Engineer: The target is a Gallaecimonas protein annotated as containing a beta-lactamase hydrolase-like, phosphatase-like domain, and our sequence may cover just one domain. The binder is an antibody Fv.

Target: MSLPVSACHQFSDTLYCAGQPSAAELAACRDQGVKTVINLTLSKEQPFDEAAEAKALGLGYHHLPIAGPLDMNPANCQALKALLAEAQGPVLLHCGTANRAGGMLAALAYHCDGQPLDQALALGRKGGLTQLEGAVRQCLCGGE

Starting Fv: VH: QVQLQESGPGLVKPSETLSLTCTVSGFSVSRGLWHWVRQAPGKGLEWLGVIIGVDLTKYNTPFTSRLTISVDTSKNQFSLKLSSVTAADTAVYYCARERNFVLDHWGQGTLVTVSS VL: EIVLTQSPDFQSVTPKEKVTITCRASQSVGNWVHWYQQKPDQSPKLLIKHATTLDSGIPSRFSGSGSGTDFTLTINSLEAEDAATYYCQQMLDYPVTFGQGTKLEIK

Here is the predicted structure of the unmutated complex.
């Protein structure tokens, strides 16, 4: 199933990664069964009050700001893992272009789940990691 | 056999800019995560900041207005500039490489004294 | 900011004794704690990474334990060259922070 948001990637039966939705696209995601939104953008990036719109639509909403690969550290991976474990699914995990969403899934697989680096990055690509992959690899392993 | 070596003036006047360079050998500066850490005489270690690539940085909060970390890939170096220094900035300055979220290689350190 | 508090600040020790240094974090840091040794006039040297793993070339008399908020560095049979200041460090989140240090001296 594909959600009506740019750069949408279905990571699992209950998890979708995407770019920035509009308010109308959030409503469409709710209508297709999404229950929770996790927003990785910085507050200054937001084109509208996404928290208020998600609340009005009856969606669970969480904001975990990730500026880029340096923020894909153990603390933020633990926070995302906790949010995903407790979320009512299906979940929309989004940033601007899905790159940070895919990057966080790679970082989480590597740091929290103990996956080998190449397997973690493959999971990242499944979640939309593209242009940021080189920087994410460098942050996770120190440039190996 | 990664090696890091700090260089720069050992004496800086108050209100001026402290400028240090770390020369990296045995590893490409463009592929690592590079830190600056300092230690005032008789005191503990204080983290200053990190750079990845040529322009992605994080700085410790007290230094965000005064600190710049940069990379020169052609010389395989990264650098620290700390503006508006005072006597409180007197310290041994270390450069370090991060790998797997640990600082596994450190330079020898260079003492910078801020004095009239 | 995650504050790391070491204990003791200073200890005078006898060769062959077992020495224990503790590090307490102001919040859980999982296993993202590292230990460094700094001898006089030298740079820090990595000893223990990720709370429990000895770095390559570190003598087996050194060991690390703990997770969450409480961590311990142990030297099982102290040698004279172990006289140094020891720092714990967390790498869970920015800013990167160090403990205040524990200085060991030989009696």
């Amino acid at each position: 199933m594909s959600l009506p948001v740019s750069a949408c990637h279905q990571f699992s039966d209950t998890l979708y990664c995407a770019g920035q939705p509009s308010a109308a696209e959030l409503a469409a995601c709710r209508d297709q069964g999404v229950k929770t939104v996790i927003n990785l953008t910085l507050s200054k990036e937001q084109p509208f009050d996404e928290a208020a719109e998600a609340k009005a639509l009856g969606l669970g909403y969480h904001h975990l700001p990730i500026a880029g690969p340096l923020d894909m550290n153990p603390a933020n991976c633990q926070a995302l893992k906790a949010l995903l474990a407790e979320a009512q699914g299906p979940v929309l995990l989004h940033c601007g272009t899905a790159n940070r969403a895919g990057g966080m899934l790679a970082a989480l697989a590597y740091h929290c789940d103990g996956q080998p680096l190449d397997q973690a990055l493959a999971l990242g690509r499944k979640g939309g990691l593209t242009q940021l992959e080189g920087a994410v690899r460098q942050c996770l392993c120190g440039g190996e | 056999q990664v090696q890091l070596q700090e260089s720069g003036p050992g004496l800086v006047k108050p209100s001026e800019t402290l400028s240090l360079t770390c020369t990296v050998s045995g590893f490409s500066v463009s592929r690592g995560l590079w830190h600056w850490v300092r230690q005032a005489p008789g005191k503990g270690l204080e983290w200053l900041g990190v750079i990845i690539g040529v322009d992605l940085t994080k700085y410790n909060t007290p230094f965000t207005s005064r600190l710049t970390i940069s990379v020169d890939t052609s010389k395989n170096q990264f650098s620290l500039k700390l503006s508006s220094v005072t006597a409180a900035d007197t310290a041994v300055y270390y450069c370090a490489r991060e790998r797997n979220f640990v600082l596994d290689h450190w330079g020898q350190g260079t003492l910078v004294t801020v004095s009239s | 900011e995650i504050v790391l508090t070491q204990s003791p600040d200073f200890q005078s020790v006898t060769p062959k004794e077992k020495v224990t240094i503790t590090c307490r974090a102001s919040q859980s840091v999982g296993n993202w704690v590292h230990w460094y040794q700094q001898k006089p006039d030298q740079s820090p040297k990595l000893l223990i990474k990720h709370a429990t793993t000895l770095d390559s070339g570190i003598p087996s008399r050194f060991s690390g334990s703990g997770s969450g908020t409480d961590f311990t560095l142990t030297i099982n049979s102290l040698e004279a060259e172990d006289a140094a200041t020891y720092y714990c460090q967390q790498m869970l989140d920015y800013p990167v922070t160090f403990g205040q240090g524990t200085k060991l001296e030989i009696k």

Where is the site?

Analyst: It spans helical and loop residues from Leu70 to Gln78, the helical pair Tyr110 and His111, and the C-terminal stretch from Ala135 to Glu144. Target residues have no prefix, while H: and L: mark the binder's heavy and light chains, numbered sequentially rather than by an antibody scheme. All structures and outcomes here are computed, not measured.

Engineer: Each step makes one swap in the parent, the best design so far. What does H:Phe101 to Trp do?

Analyst: It ranks worse. In CDR-H3, the phenylalanine rests against Pro74, His111 and Leu140. Tryptophan may be too bulky there, but the variant cannot be placed reliably enough to tell.

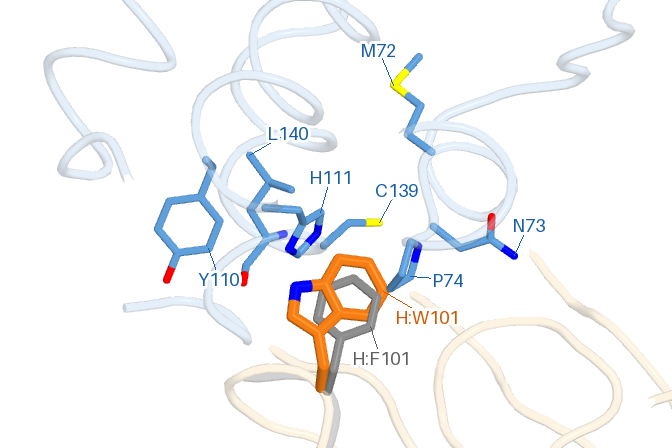
H:Phe101 to Trp, overlaid on the parent's pose near Pro74, His111 and Leu140, with the old side chain gray, the new one orange and target residues blue. In every panel, a dashed line is a polar contact in that particular model; the description keeps to bonds found in a majority of the models.

Engineer: What about L:Leu92 to Val, in CDR-L3?

Analyst: The calculation strongly disfavors it. Leucine lies against Pro74 and Ala75, and its backbone hydrogen-bonds to that of Ala75. With valine, the binding geometry is uncertain.

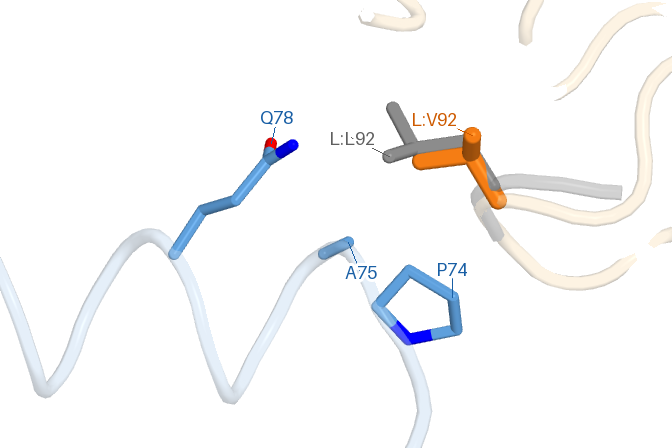
L:Leu92 to Val, overlaid on the parent's pose beside Pro74, Ala75 and Gln78.

Engineer: And L:Leu92 to Ile?

Analyst: That ranks far worse too, again without a dependable pose. Isoleucine and valine both branch at the beta carbon, which may crowd the backbone where leucine bonds to Ala75.

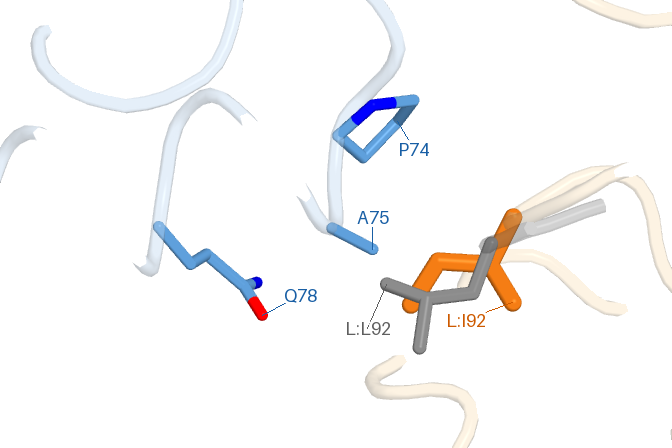
L:Leu92 to Ile, with Pro74, Ala75 and Gln78.

Engineer: How does L:Trp32 to Arg fare in CDR-L1?

Analyst: It ranks about the same, so the parent stays. Tryptophan touches Pro74 and His111, whereas arginine finds no lasting partner. Elsewhere, backbone hydrogen bonds from H:Ser30 to Gln138 and H:Arg31 to Gly143 disappear, and H:Phe101 trades Pro74 for Cys141. New contacts from H:Asn100 to Gly142 and Glu144 may compensate.

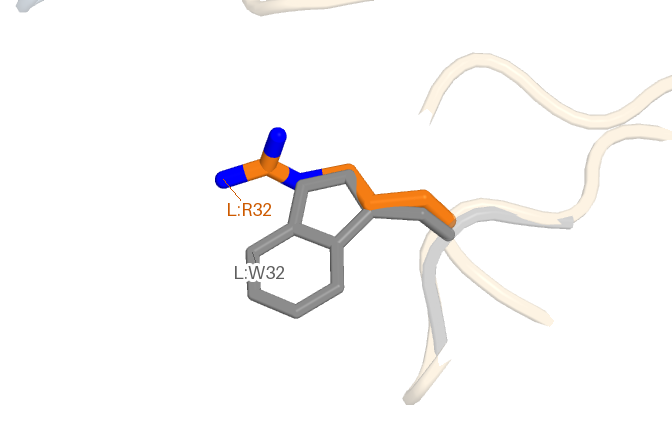
L:Trp32 to Arg, with the parent overlaid on the variant's pose.

Engineer: What happens with H:Arg99 to Gln, in CDR-H3?

Analyst: The ranking hardly moves, and the swap is not kept. A salt bridge to Glu144 gives way to a hydrogen bond with the Cys141 backbone and contact with Gly142, apparently an even trade.

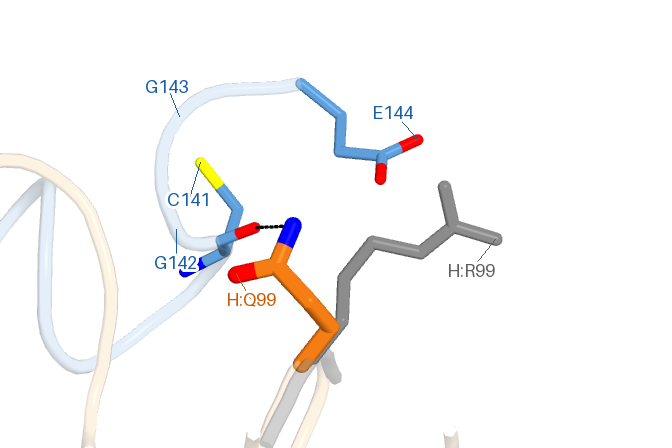
H:Arg99 to Gln, beside Cys141 through Glu144.

Engineer: And L:Leu92 to Tyr?

Analyst: It ranks far better and becomes the parent. Tyrosine keeps leucine's contacts with Pro74 and Ala75, including the backbone bond, while H:Asn100 gains a hydrogen bond to Tyr110. A broad ring without beta branching may cover this helical surface well, though the contacts don't fully explain so large a gain.

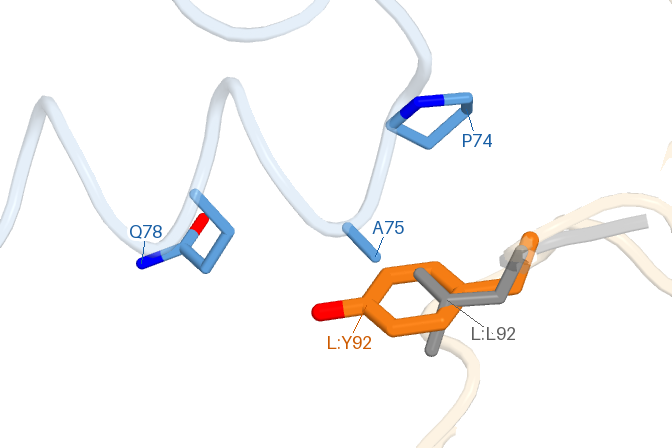
L:Leu92 to Tyr, with Pro74, Ala75 and Gln78.

Engineer: What does H:Arg31 to Leu do in CDR-H1?

Analyst: The calculation is indifferent, so arginine stays. In this parent, the position hydrogen-bonds to Gln138 through its backbone, and leucine does the same.

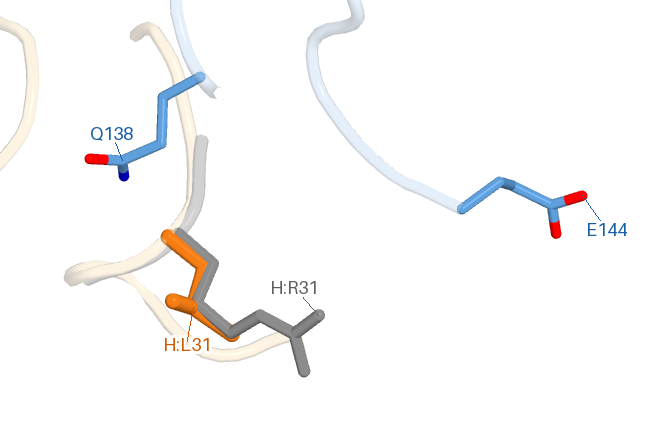
H:Arg31 to Leu, near Gln138 and Glu144.

Engineer: How about L:Tyr94 to Phe, in CDR-L3?

Analyst: It comes out about level and is set aside. Tyrosine only grazes Leu70 and Asn73. Without the hydroxyl, the ring settles against Leu70, but H:Phe101 loses a contact with Asn73.

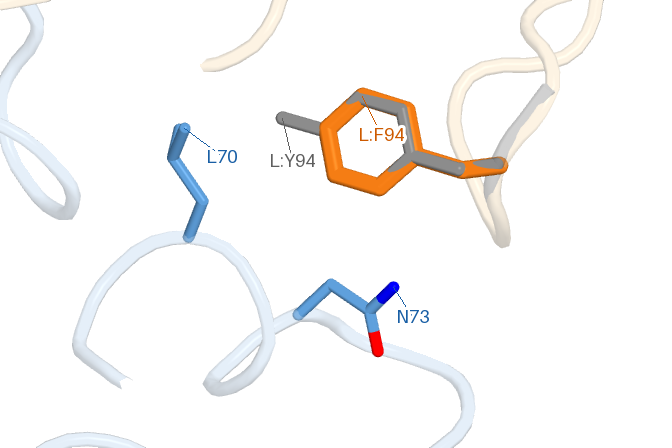
L:Tyr94 to Phe, near Leu70 and Asn73.

Engineer: And next door, L:Asp93 to Thr?

Analyst: That is strongly disfavored by the calculation. Both residues touch Ala75, but only aspartate hydrogen-bonds to Asn73. A carboxylate is a good acceptor for an asparagine amide, so losing that bond is the likely cost.

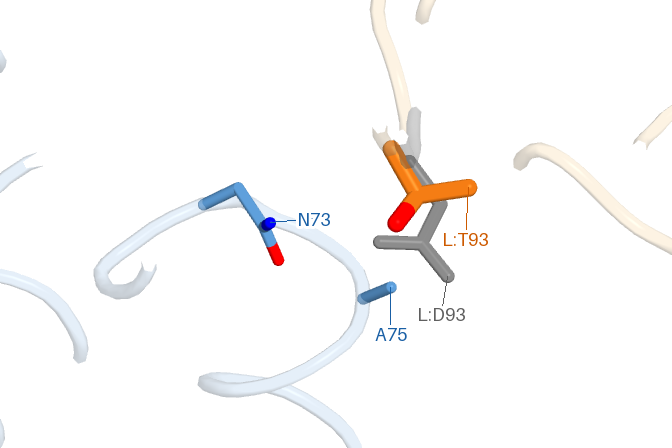
L:Asp93 to Thr, with Asn73 and Ala75.

Engineer: What comes of H:Phe101 to Gln?

Analyst: It ranks better and is carried forward. The parent's ring touches Asn73, Pro74, His111 and Leu140. Glutamine keeps the His111 contact and hydrogen-bonds to the backbones of Cys139 and Leu140, while H:Asn100 gains packing and a backbone bond with Cys141. Helix ends often expose backbone carbonyls, which may be why an amide suits this spot better than either ring.

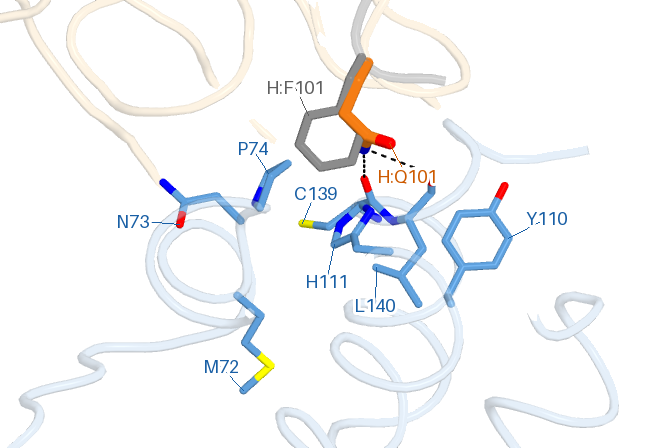
H:Phe101 to Gln, among Pro74, His111, Cys139 and Leu140.

Engineer: What about H:Leu33 to Val, in CDR-H1?

Analyst: There is little change in rank, and leucine remains. It sits against Cys139, while the shorter valine merely brushes Gln138, Cys139 and Gly142. Close packing here seems dispensable.

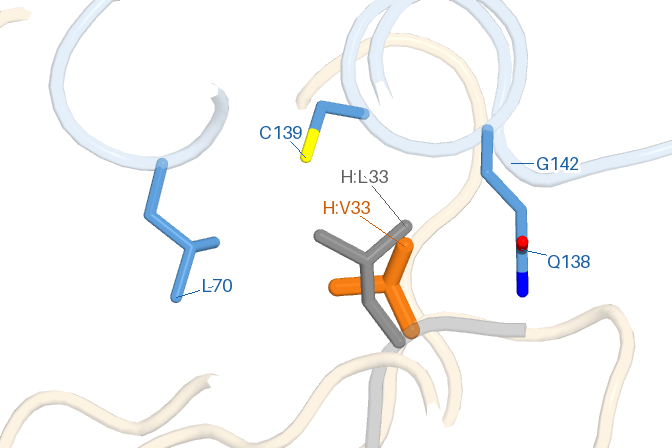
H:Leu33 to Val, near Gln138, Cys139 and Gly142.

Engineer: And L:Trp32 to Phe?

Analyst: It roughly ties with the parent, which stays. The smaller ring still reaches Pro74 and His111, and the H:Gly32 backbone picks up a hydrogen bond to Gln138 without evident net benefit.

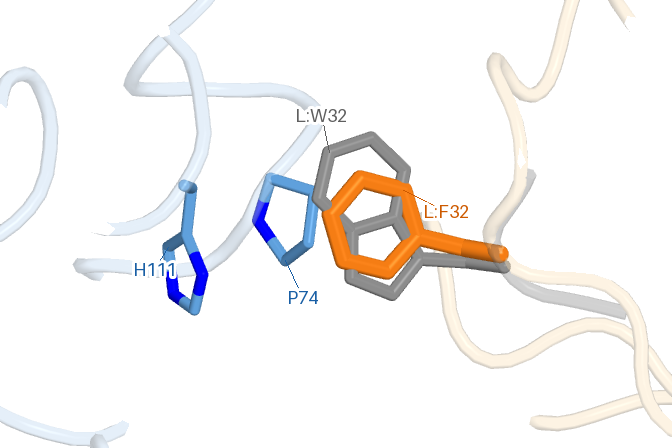
L:Trp32 to Phe, with Pro74 and His111.

Engineer: How does H:Gln101 to Ser compare?

Analyst: It ranks worse. Serine only skims His111 and Leu140, and the bonds to the Cys139 and Leu140 backbones are gone. Polarity alone seems insufficient without glutamine's reach.

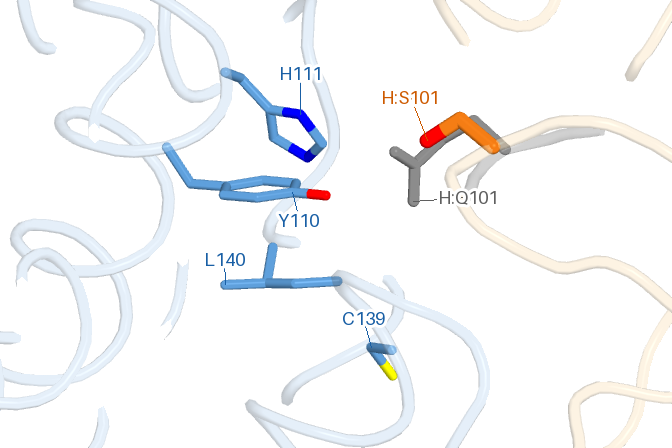
H:Gln101 to Ser, near His111, Cys139 and Leu140.

Engineer: What does H:Ile52 to Ala do in CDR-H2?

Analyst: The calculation favors it, making this the new parent. Isoleucine presses against Leu70, Gln138 and Cys139, which alanine scarcely reaches. However, H:Leu56 now meets Leu70, the H:Gly32 backbone bonds to Gln138, and H:Gln101 adds a hydrogen bond to His111. Removing bulk may let the surrounding loops seat better.

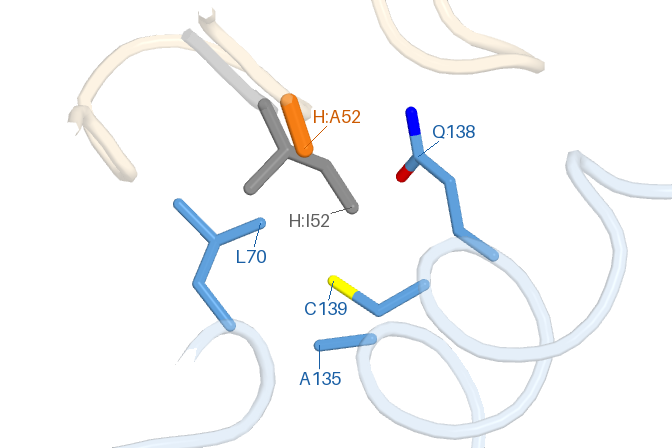
H:Ile52 to Ala, with Leu70, Ala135, Gln138 and Cys139.

Engineer: And H:Phe27 to Tyr, in CDR-H1?

Analyst: This step is about neutral and is not kept. Either ring makes only glancing contact with Gly142, and tyrosine's added touch on Glu144 is just as faint.

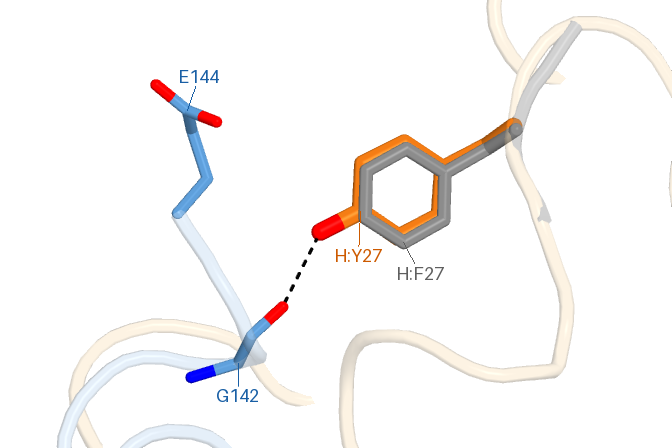
H:Phe27 to Tyr, near Gly142 and Glu144.

Engineer: Which design is best overall?

Analyst: The one combining L:Leu92 to Tyr, H:Phe101 to Gln and H:Ile52 to Ala. It ranks far better than the start, and its interface is predicted with confidence.

Its sequence is: VH: QVQLQESGPGLVKPSETLSLTCTVSGFSVSRGLWHWVRQAPGKGLEWLGVIAGVDLTKYNTPFTSRLTISVDTSKNQFSLKLSSVTAADTAVYYCARERNQVLDHWGQGTLVTVSS VL: EIVLTQSPDFQSVTPKEKVTITCRASQSVGNWVHWYQQKPDQSPKLLIKHATTLDSGIPSRFSGSGSGTDFTLTINSLEAEDAATYYCQQMYDYPVTFGQGTKLEIK

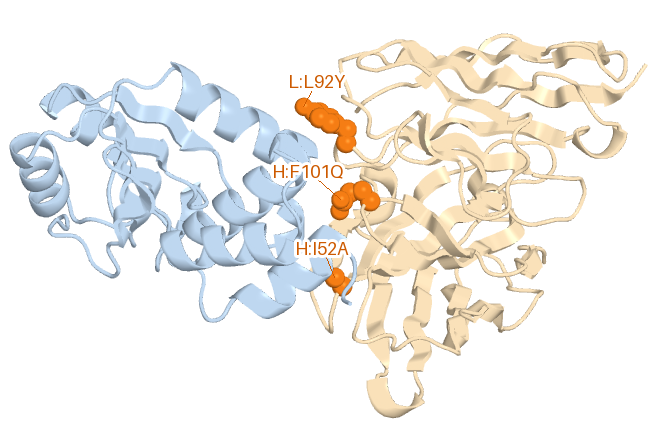
The whole final complex, with the target pale blue, the binder pale orange and side chains that differ from the start as orange spheres.

Engineer: So what does this target want from a binder?

Analyst: Around Asn73 to Gln78, the predictions favor an aromatic L:Tyr92 lying over Pro74, Ala75 and Gln78, with L:Asp93 hydrogen-bonding to Asn73. Toward the C-terminus, they favor the long amide of H:Gln101, linking His111 with the backbones of Cys139 and Leu140, and a small H:Ala52 that seems to leave its neighbors room.

Modelled support comes from H:Asn100 at Tyr110 and Cys141, H:Leu56 at Leu70, the H:Lys58 salt bridge with Asp71, and CDR-H1 backbone bonds to Gln138, though no swap isolates these. H:Phe27, H:Arg31, H:Leu33, H:Arg99, L:Trp32 and L:Tyr94 tolerate the replacements tried. For predicted binding, avoid beta-branched residues in place of L:Tyr92, losing the hydrogen bond from L:Asp93, and either a bulky ring or a short side chain in place of H:Gln101.